# Side-chain replacements in a nanobody modelled against a Campylobacterota cupin

The target is a cupin from Campylobacterota: MSKSNLFDYTIPETDETFDTLLSHKNIKIVRIISSGDIDDKIYCQEEDEWVVILEGEAILFLNGEKRSLKKGDSCFIPAQTHHNILATKSGTMWLAVHIN

Starting nanobody, numbered sequentially along the chain: QVQLVESGGGLVQAGGSLRLSCAASGFTGKIHLMAWFRRAPGKEREFVAAITWRKGSPYYADSVKGRFTISRDHAKNTVSLQMNSLRPEDTAVYYCAAFVIVKREDGSLTVLDYWGQGTRVTVSA

Co-folded model of the target and the binder:
């Protein structure tokens, strides 16, 4: 296995790949790699979530608001808040921190 | 050229039902999401419900969950809002919105959002 490196990944052909990097106590850290072909899925997680884009760009629809996110942009998504991704650039990488 | 036209508003007694409809026309791109918003007198516009266009997956504001149902007719570019068990606090102008994602020539993304003129819903006690 290669060393742990956020930028050592492959881009999925469709949808997204979720990799749990750390699960410790009330914290889970997940790397998410988006293709450019995202199924229009609705997300609604029980945990609070802080997410940042480290590569690429996306447009998020969060509780009635459009949010354009590019490299370095972050967003806090409170627990039980419906959101969906309207669009992504192929190869967009998100780093998500879930707080239980 | 782009138009969103709401219909179905009116006066109804508390506990009653109404069905709103919104017809979309004149779009050159594909609609990604359609939604309903409302504005009550003296308040800011608030989110009511949305439906994803390709899969038709709906979701709702907490205040209307279980009472309202959003649906769409993909072939006719229409979205509907079935409003049951209406309450006086549902009194508002209801707006239809459509969200279109466009990739620019330089590869950047942009979102074009289109809004109807609204339809009035009054719920009497």
């Amino acid at each position: 296995m290669s060393k742990s490196n956020l930028f050592d990944y492959t881009i999925p052909e469709t949808d997204e790949t979720f990799d749990t990097l750390l699960s410790h106590k009330n914290i889970k850290i997940v790397r998410i790699i988006s293709s450019g072909d995202i199924d229009d899925k609705i997300y609604c997680q029980e945990e609070d979530e802080w997410v940042v884009i480290l590569e690429g760009e996306a447009i998020l629809f969060l509780n009635g608001e459009k949010r354009s996110l590019k490299k370095g942009d972050s967003c806090f998504i409170p627990a039980q808040t419906h959101h969906n991704i309207l669009a992504t650039k192929s190869g967009t990488m998100w780093l998500a921190v879930h707080i239980n | 050229q782009v138009q969103l036209v709401e219909s179905g508003g009116g006066l109804v007694q508390a506990g009653g039902s109404l069905r709103l409809s919104c017809a979309a026309s004149g779009f050159t791109g594909k609609i990604h999401l359609m939604a309903w918003f409302r504005r009550a007198p003296g308040k800011e516009r608030e989110f009511v419900a949305a439906i994803t266009w390709r899969k038709g997956s709906p979701y709702y504001a907490d205040s209307v969950k279980g009472r309202f149902t959003i649906s769409r007719d993909h072939a006719k570019n229409t979205v509907s809002l079935q409003m049951n068990s209406l309450r006086p606090e549902d009194t508002a102008v209801y707006y239809c919105a459509a969200f279109v994602i466009v990739k620019r020539e330089d590869g950047s993304l942009t979102v074009l959002d289109y809004w109807g003129q609204g339809t009035r819903v009054t719920v009497s006690a």

All structures and binding changes are computational predictions, unconfirmed by measurement.

## Thr52→Tyr + Arg54→Ile

Binder Thr52 hydrogen-bonds to target Asp40, while Arg54 forms salt bridges with target Asp39 and Asp40 and bonds to the Ile38 backbone. The variant is predicted to bind more weakly than the starting design, which remains the incumbent. It cannot be placed reliably, but removing a positive charge and adding bulk plausibly suits this acidic loop poorly.

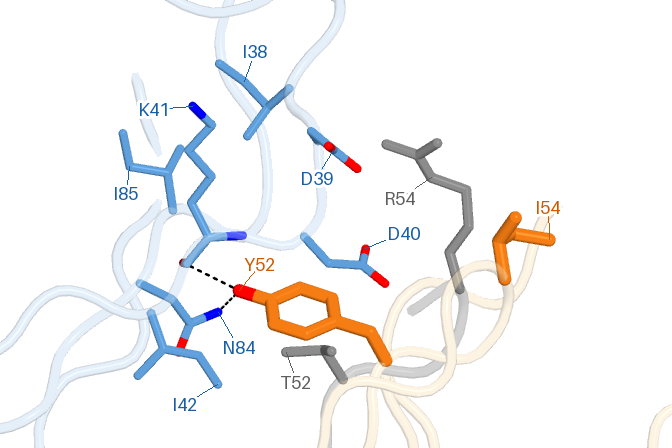
Thr52→Tyr + Arg54→Ile near target Ile38, Asp39 and Asp40, with old side chains gray, new ones orange and target residues blue. These views use one predicted model apiece and draw its polar contacts as dashes; the text goes by what most predictions agree on, which may be fewer bonds.

## Phe99→Tyr + Ser108→Gly

Binder Phe99 rests against target Phe61 and Lys66, and Ser108 grazes target Glu57. Versus the incumbent, this pair is predicted to bind better, and it is carried forward. Tyr99 keeps the same partners, and binder Arg104 gains a salt bridge to Glu57. The hydroxyl may suit the polar surroundings of Lys66, or glycine may let CDR3 adjust.

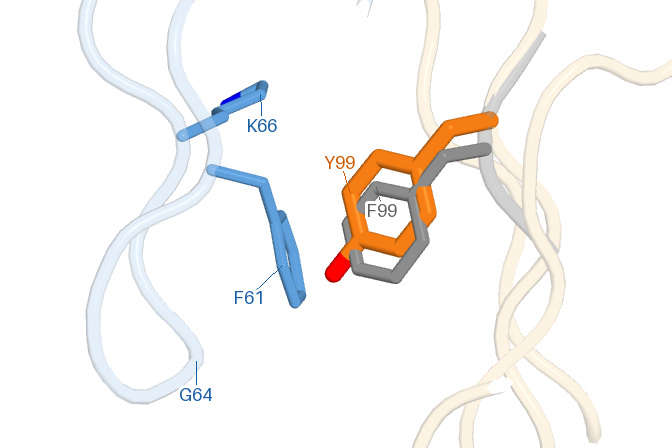
Phe99→Tyr beside target Phe61, Gly64 and Lys66.

## Tyr99→Trp + Gly108→Asn

Binder Tyr99 lies against target Phe61 and Lys66, with Gly108 skimming Glu57. The modelled interaction suffers greatly. Trp99 trades Lys66 for target Leu86, and binder Tyr59 loses its hydrogen bond to target Asn84, suggesting that the larger ring disturbs neighboring packing.

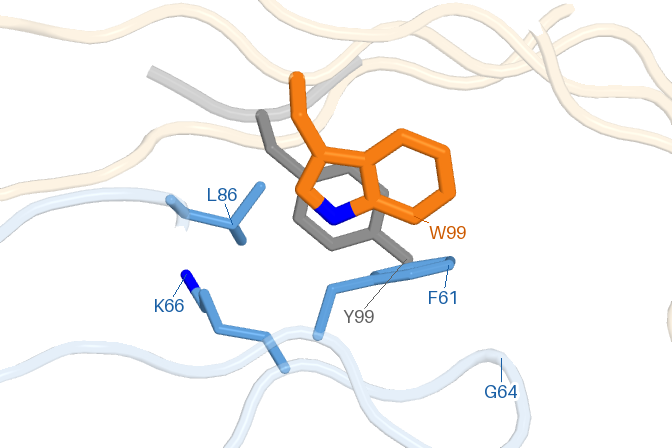
Tyr99→Trp among target Phe61, Lys66 and Leu86.

## Tyr59→Val + Gly108→Tyr + Asp113→Asn

Binder Tyr59 contacts target Ile42, Phe61, His82 and Asn84, Gly108 is peripheral, and Asp113 pairs with target Lys66. Much weaker binding is expected. Val59 reaches neither Phe61 nor Asn84, Asn113 offers Lys66 only a hydrogen bond, and the binder's Arg104 salt bridge disappears. Lost aromatic coverage and charge pairing probably both matter.

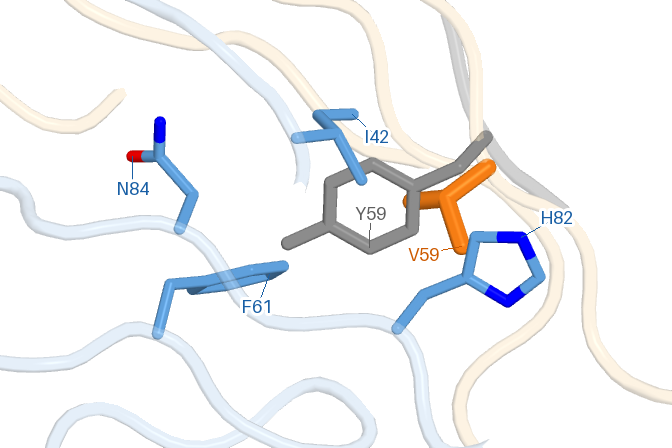
Tyr59→Val facing target Ile42, Phe61, His82 and Asn84.

## Trp53→Arg + Asp106→Val + Gly107→Val

Binder Trp53 brushes target Asp40, while Asp106 and Gly107 scarcely reach target Lys89. Versus the incumbent, predicted binding is worse. Arg53 finds no salt bridge, neither valine holds a contact, and binder Arg104 releases target Glu57. The branched valines may distort the CDR3 loop.

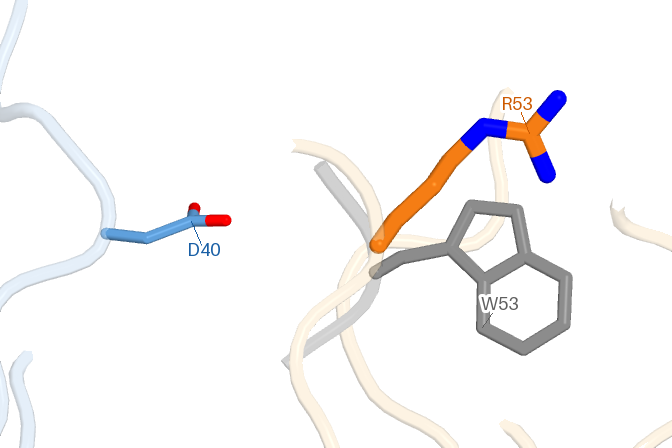
Trp53→Arg near target Asp40.

## Ile101→Val + Gly108→Asn

Binder Ile101 covers target Ile59, Leu86 and Ala87, and Gly108 lies at the fringe near target Glu57. The computed interaction is essentially unaffected, so the incumbent stays. Val101 retains only Ala87, but new contacts from binder His32 to target Ile85 and Leu86 may compensate.

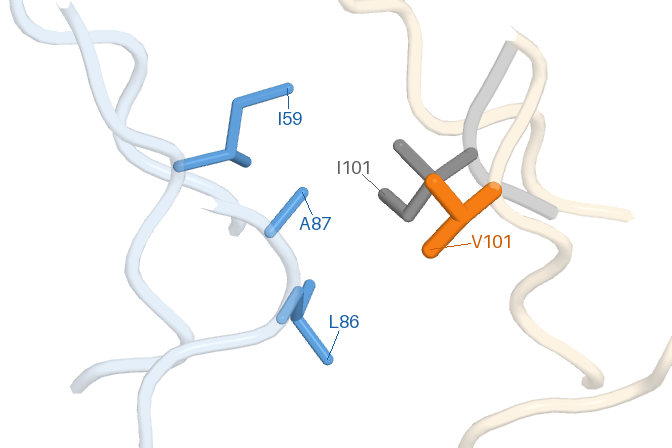
Ile101→Val beside target Ile59, Leu86 and Ala87.

## Leu33→Asn + Lys55→Arg + Ser57→Asn

Binder Leu33 sits on target Phe61 and Leu86, Lys55 engages target Asp39 and Asp40, and Ser57 meets target Ile42. This variant is expected to bind more weakly than the incumbent. Arg55 adds a salt bridge to Asp40, while Asn33 bonds to target Asn84 but leaves Phe61. Placing an amide on a hydrophobic patch may outweigh the polar gains.

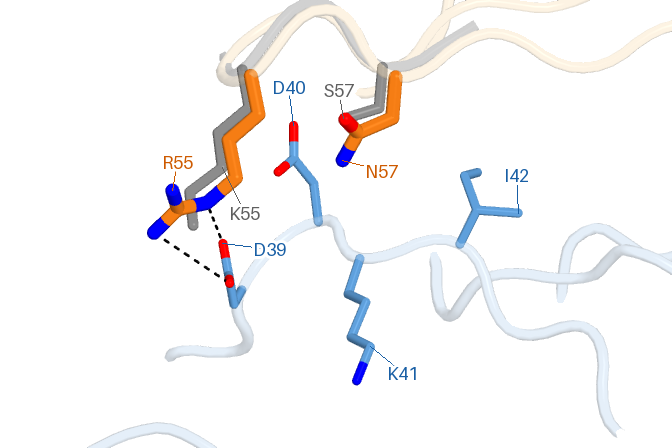
Lys55→Arg + Ser57→Asn along target Asp39, Asp40 and Ile42.

## Ala50→Leu + Leu109→Lys

Binder Ala50 hardly reaches target Phe61, whereas Leu109 nestles among target Glu57, Ile59, Ala87 and Thr88. The pair is computed to bind worse than the incumbent. Leu50 gains Phe61 as binder Leu33 loses it. Lys109 bonds to the target Gly36 backbone but keeps only Ala87 of its former partners, suggesting that this niche prefers a nonpolar occupant.

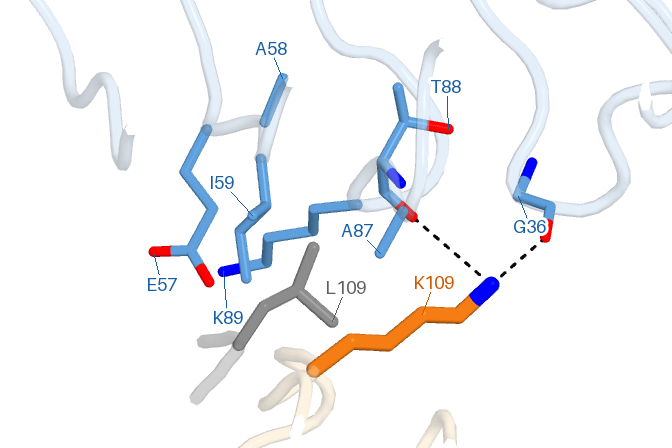
Leu109→Lys among target Gly36, Glu57, Ile59 and Ala87.

## His32→Lys + Lys55→Ser + Val111→Glu

Binder His32 grazes target Leu86, Lys55 forms a salt bridge with target Asp39, and Val111 leans on target Ile59 and Lys66. The predicted interaction benefits, and this variant becomes the incumbent.

Glu111 preserves valine's packing while adding a salt bridge to Lys66 and a hydrogen bond to target Ser68. Ser55 gives up Asp39 but hydrogen-bonds to target Asp40, and Lys32 settles against Leu86. Binder Trp53 also gains a backbone bond to Asp40, although Thr52 loses its own bond there. Glutamate's combination of reach and charge is an attractive explanation, but no replacement is tested alone.

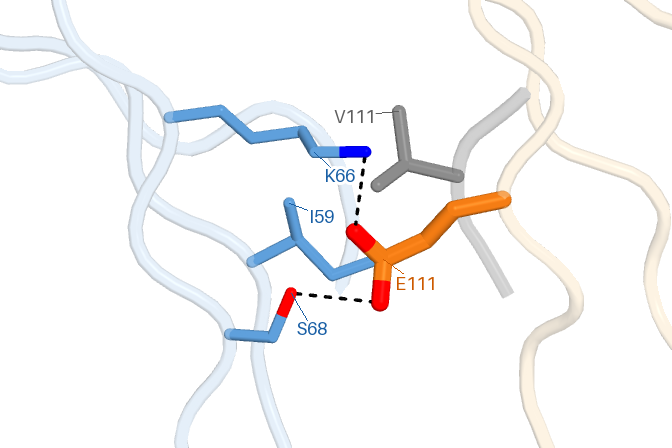
Val111→Glu beside target Ile59, Lys66 and Ser68.

## Tyr99→Phe + Gly108→Ser

These reversions affect binder Tyr99, against target Phe61 and Lys66, and Gly108, near target Glu57. Weaker binding than the incumbent's is expected. Both positions keep their partners, but binder Glu111 and Asp113 lose packing against Lys66. The Tyr99 and Gly108 pair is thus favored in both backgrounds, perhaps because it positions the rest of CDR3.

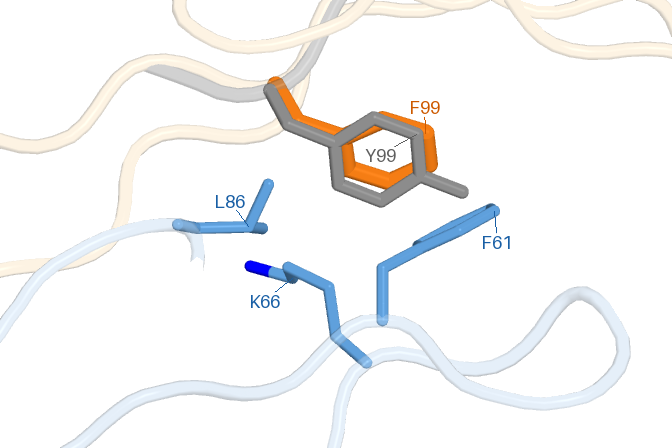
Tyr99→Phe near target Phe61, Lys66 and Leu86.

## Thr52→His + Tyr99→Trp + Gly107→Trp

Binder Thr52 adjoins target Asp40 and Ile42, Tyr99 meets target Phe61 and Lys66, and Gly107 skims target Lys89. Versus the incumbent, modelled binding is far worse. No dependable arrangement of the complex emerges, so crowding by the larger rings is only a conjecture.

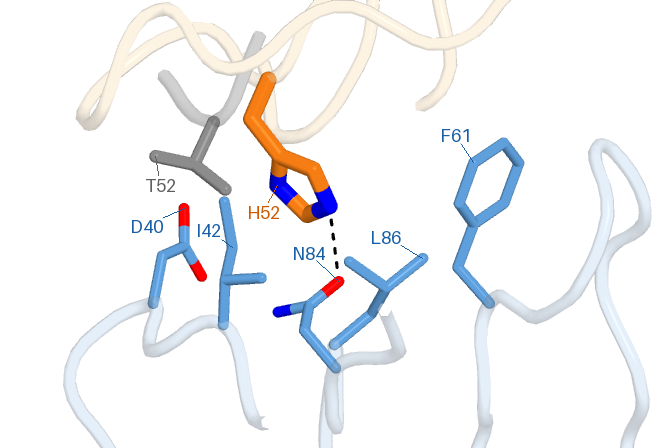
Thr52→His near target Asp40, Ile42 and Asn84.

## Leu33→Phe + Ser57→Asp

Binder Leu33 contacts target Phe61 and Leu86, and Ser57 touches target Ile42. The computed interaction suffers severely. Phe33 keeps both partners and Asp57 bonds to the Ile42 backbone, yet binder Lys32 loses Leu86 and binder Tyr59 loses Ile42. The ring may displace its neighbors, and the added acid may sit poorly near the target's aspartates.

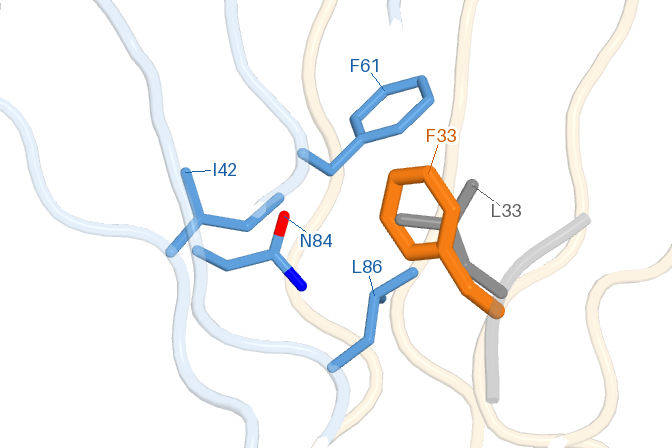
Leu33→Phe among target Ile42, Phe61, Asn84 and Leu86.

## Leu33→Thr + Tyr59→Phe + Ile101→Trp

Binder Leu33 and Tyr59 share target Phe61, while Ile101 covers target Ile59 and Ala87. The variant is predicted to bind much more weakly than the incumbent. Its placement is too uncertain to assign contacts, though reshaping so much of the hydrophobic face could spoil the fit.

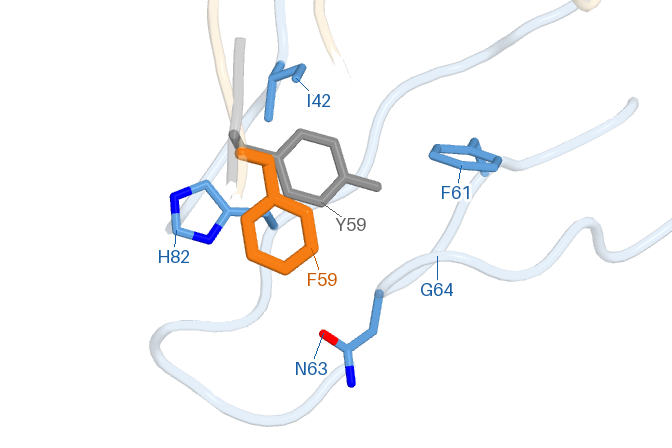
Tyr59→Phe near target Ile42, Phe61 and His82.

## Ser57→Thr + Tyr59→Trp

Binder Ser57 and Tyr59 both touch target Ile42, with Tyr59 extending to target Phe61 and His82. The pair is predicted to bind far worse than the incumbent. Those contacts persist, but binder Trp53 and Ser55 lose hydrogen bonds to target Asp40, and Arg54 loses a salt bridge to target Asp37. Extra bulk may shift CDR2 on the acidic loop.

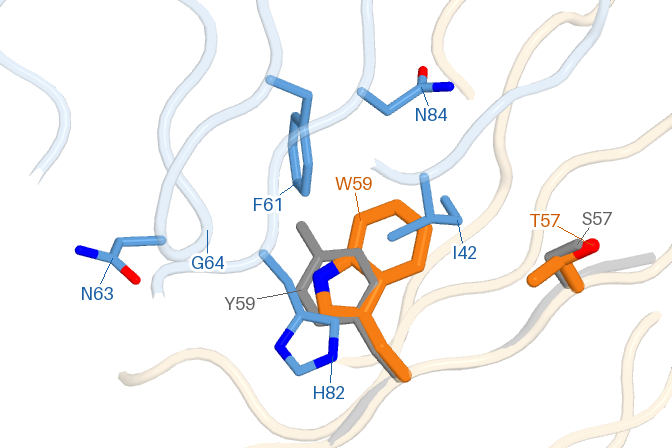
Ser57→Thr + Tyr59→Trp facing target Ile42, Phe61 and His82.

## Ser55→Gly + Ile101→Thr

Binder Ser55 hydrogen-bonds to target Asp40, and Ile101 rests on target Ile59 and Ala87. The modelled interaction suffers greatly. Gly55 keeps only the backbone bond, and Thr101 exchanges Ile59 for target Leu86. The missing serine hydroxyl and a more polar residue on a nonpolar surface may both contribute.

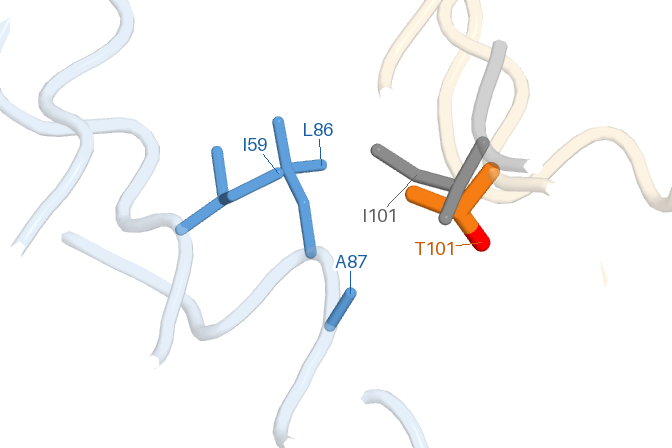
Ile101→Thr beside target Ile59, Leu86 and Ala87.

## Ser57→Asn + Gly108→Ser + Glu111→Asp

Binder Ser57 meets target Ile42, Gly108 is marginal, and Glu111 spans target Ile59, Lys66 and Ser68. This variant is expected to bind more weakly. Asp111 retains the salt bridge but misses Ser68, probably because it is shorter, and Asn57 makes only glancing contacts. Either loss could matter.

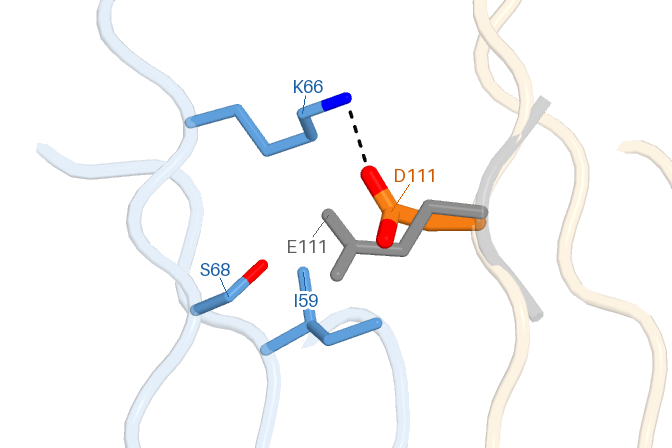
Glu111→Asp beside target Ile59, Lys66 and Ser68.

## Pro58→Gly + Gly107→Glu

Binder Pro58 and Gly107 lightly brush target Ile42 and Lys89, respectively. Versus the incumbent, computed binding is worse. Both new residues remain peripheral, and Glu107 forms no salt bridge. Mixed gains and losses elsewhere do not explain the result, though altered loop flexibility might.

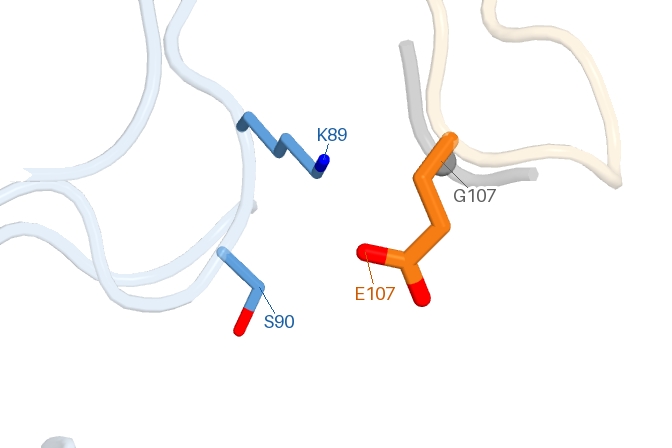
Gly107→Glu near target Lys89 and Ser90.

## His32→Lys + Lys55→Ser + Phe99→Tyr + Ser108→Gly + Val111→Glu

The best design carries these five replacements: QVQLVESGGGLVQAGGSLRLSCAASGFTGKIKLMAWFRRAPGKEREFVAAITWRSGSPYYADSVKGRFTISRDHAKNTVSLQMNSLRPEDTAVYYCAAYVIVKREDGGLTELDYWGQGTRVTVSA

It is predicted to bind far better than the starting nanobody, with moderate confidence in the modelled interface.

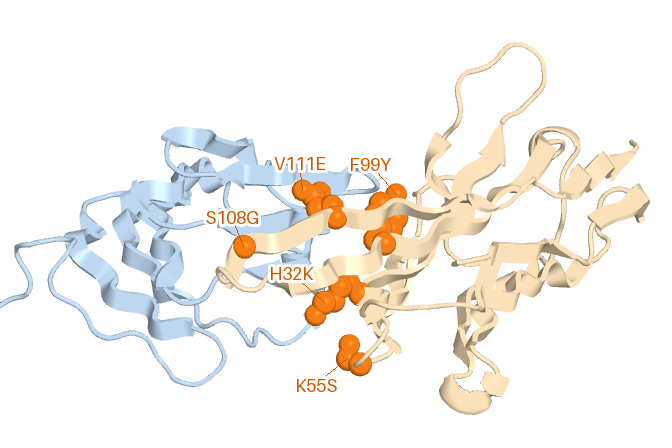
The final complex, with the target pale blue, the binder pale orange and side chains that differ from the start as orange spheres.

The predictions favor a closely fitted hydrophobic center. Binder Leu33, Ile101 and Leu109 supply aliphatic side chains, and Phe47, Tyr59 and Tyr99 supply rings, together covering target Ile42, Ile59, Phe61, Leu86 and Ala87. Tyr99 is favored in combination with Gly108.

Around this center they favor polar complements. Binder Thr52, Arg54 and Ser55 offer small hydroxyl side chains and a positive charge to the target's acidic loop from Asp37 to Asp40. Binder Glu111 and Asp113 offer negative charges to target Lys66, with glutamate long enough to reach Ser68 as well.

They disfavor variants with tryptophan at binder position 59 or 99, rings at 33 or 52, polar residues at 33, 101 or 109, or replacements of Gly107. Because the replacements come in groups, these preferences are inferences, but added contacts repeatedly fail to improve predicted binding when the surrounding fit is disturbed.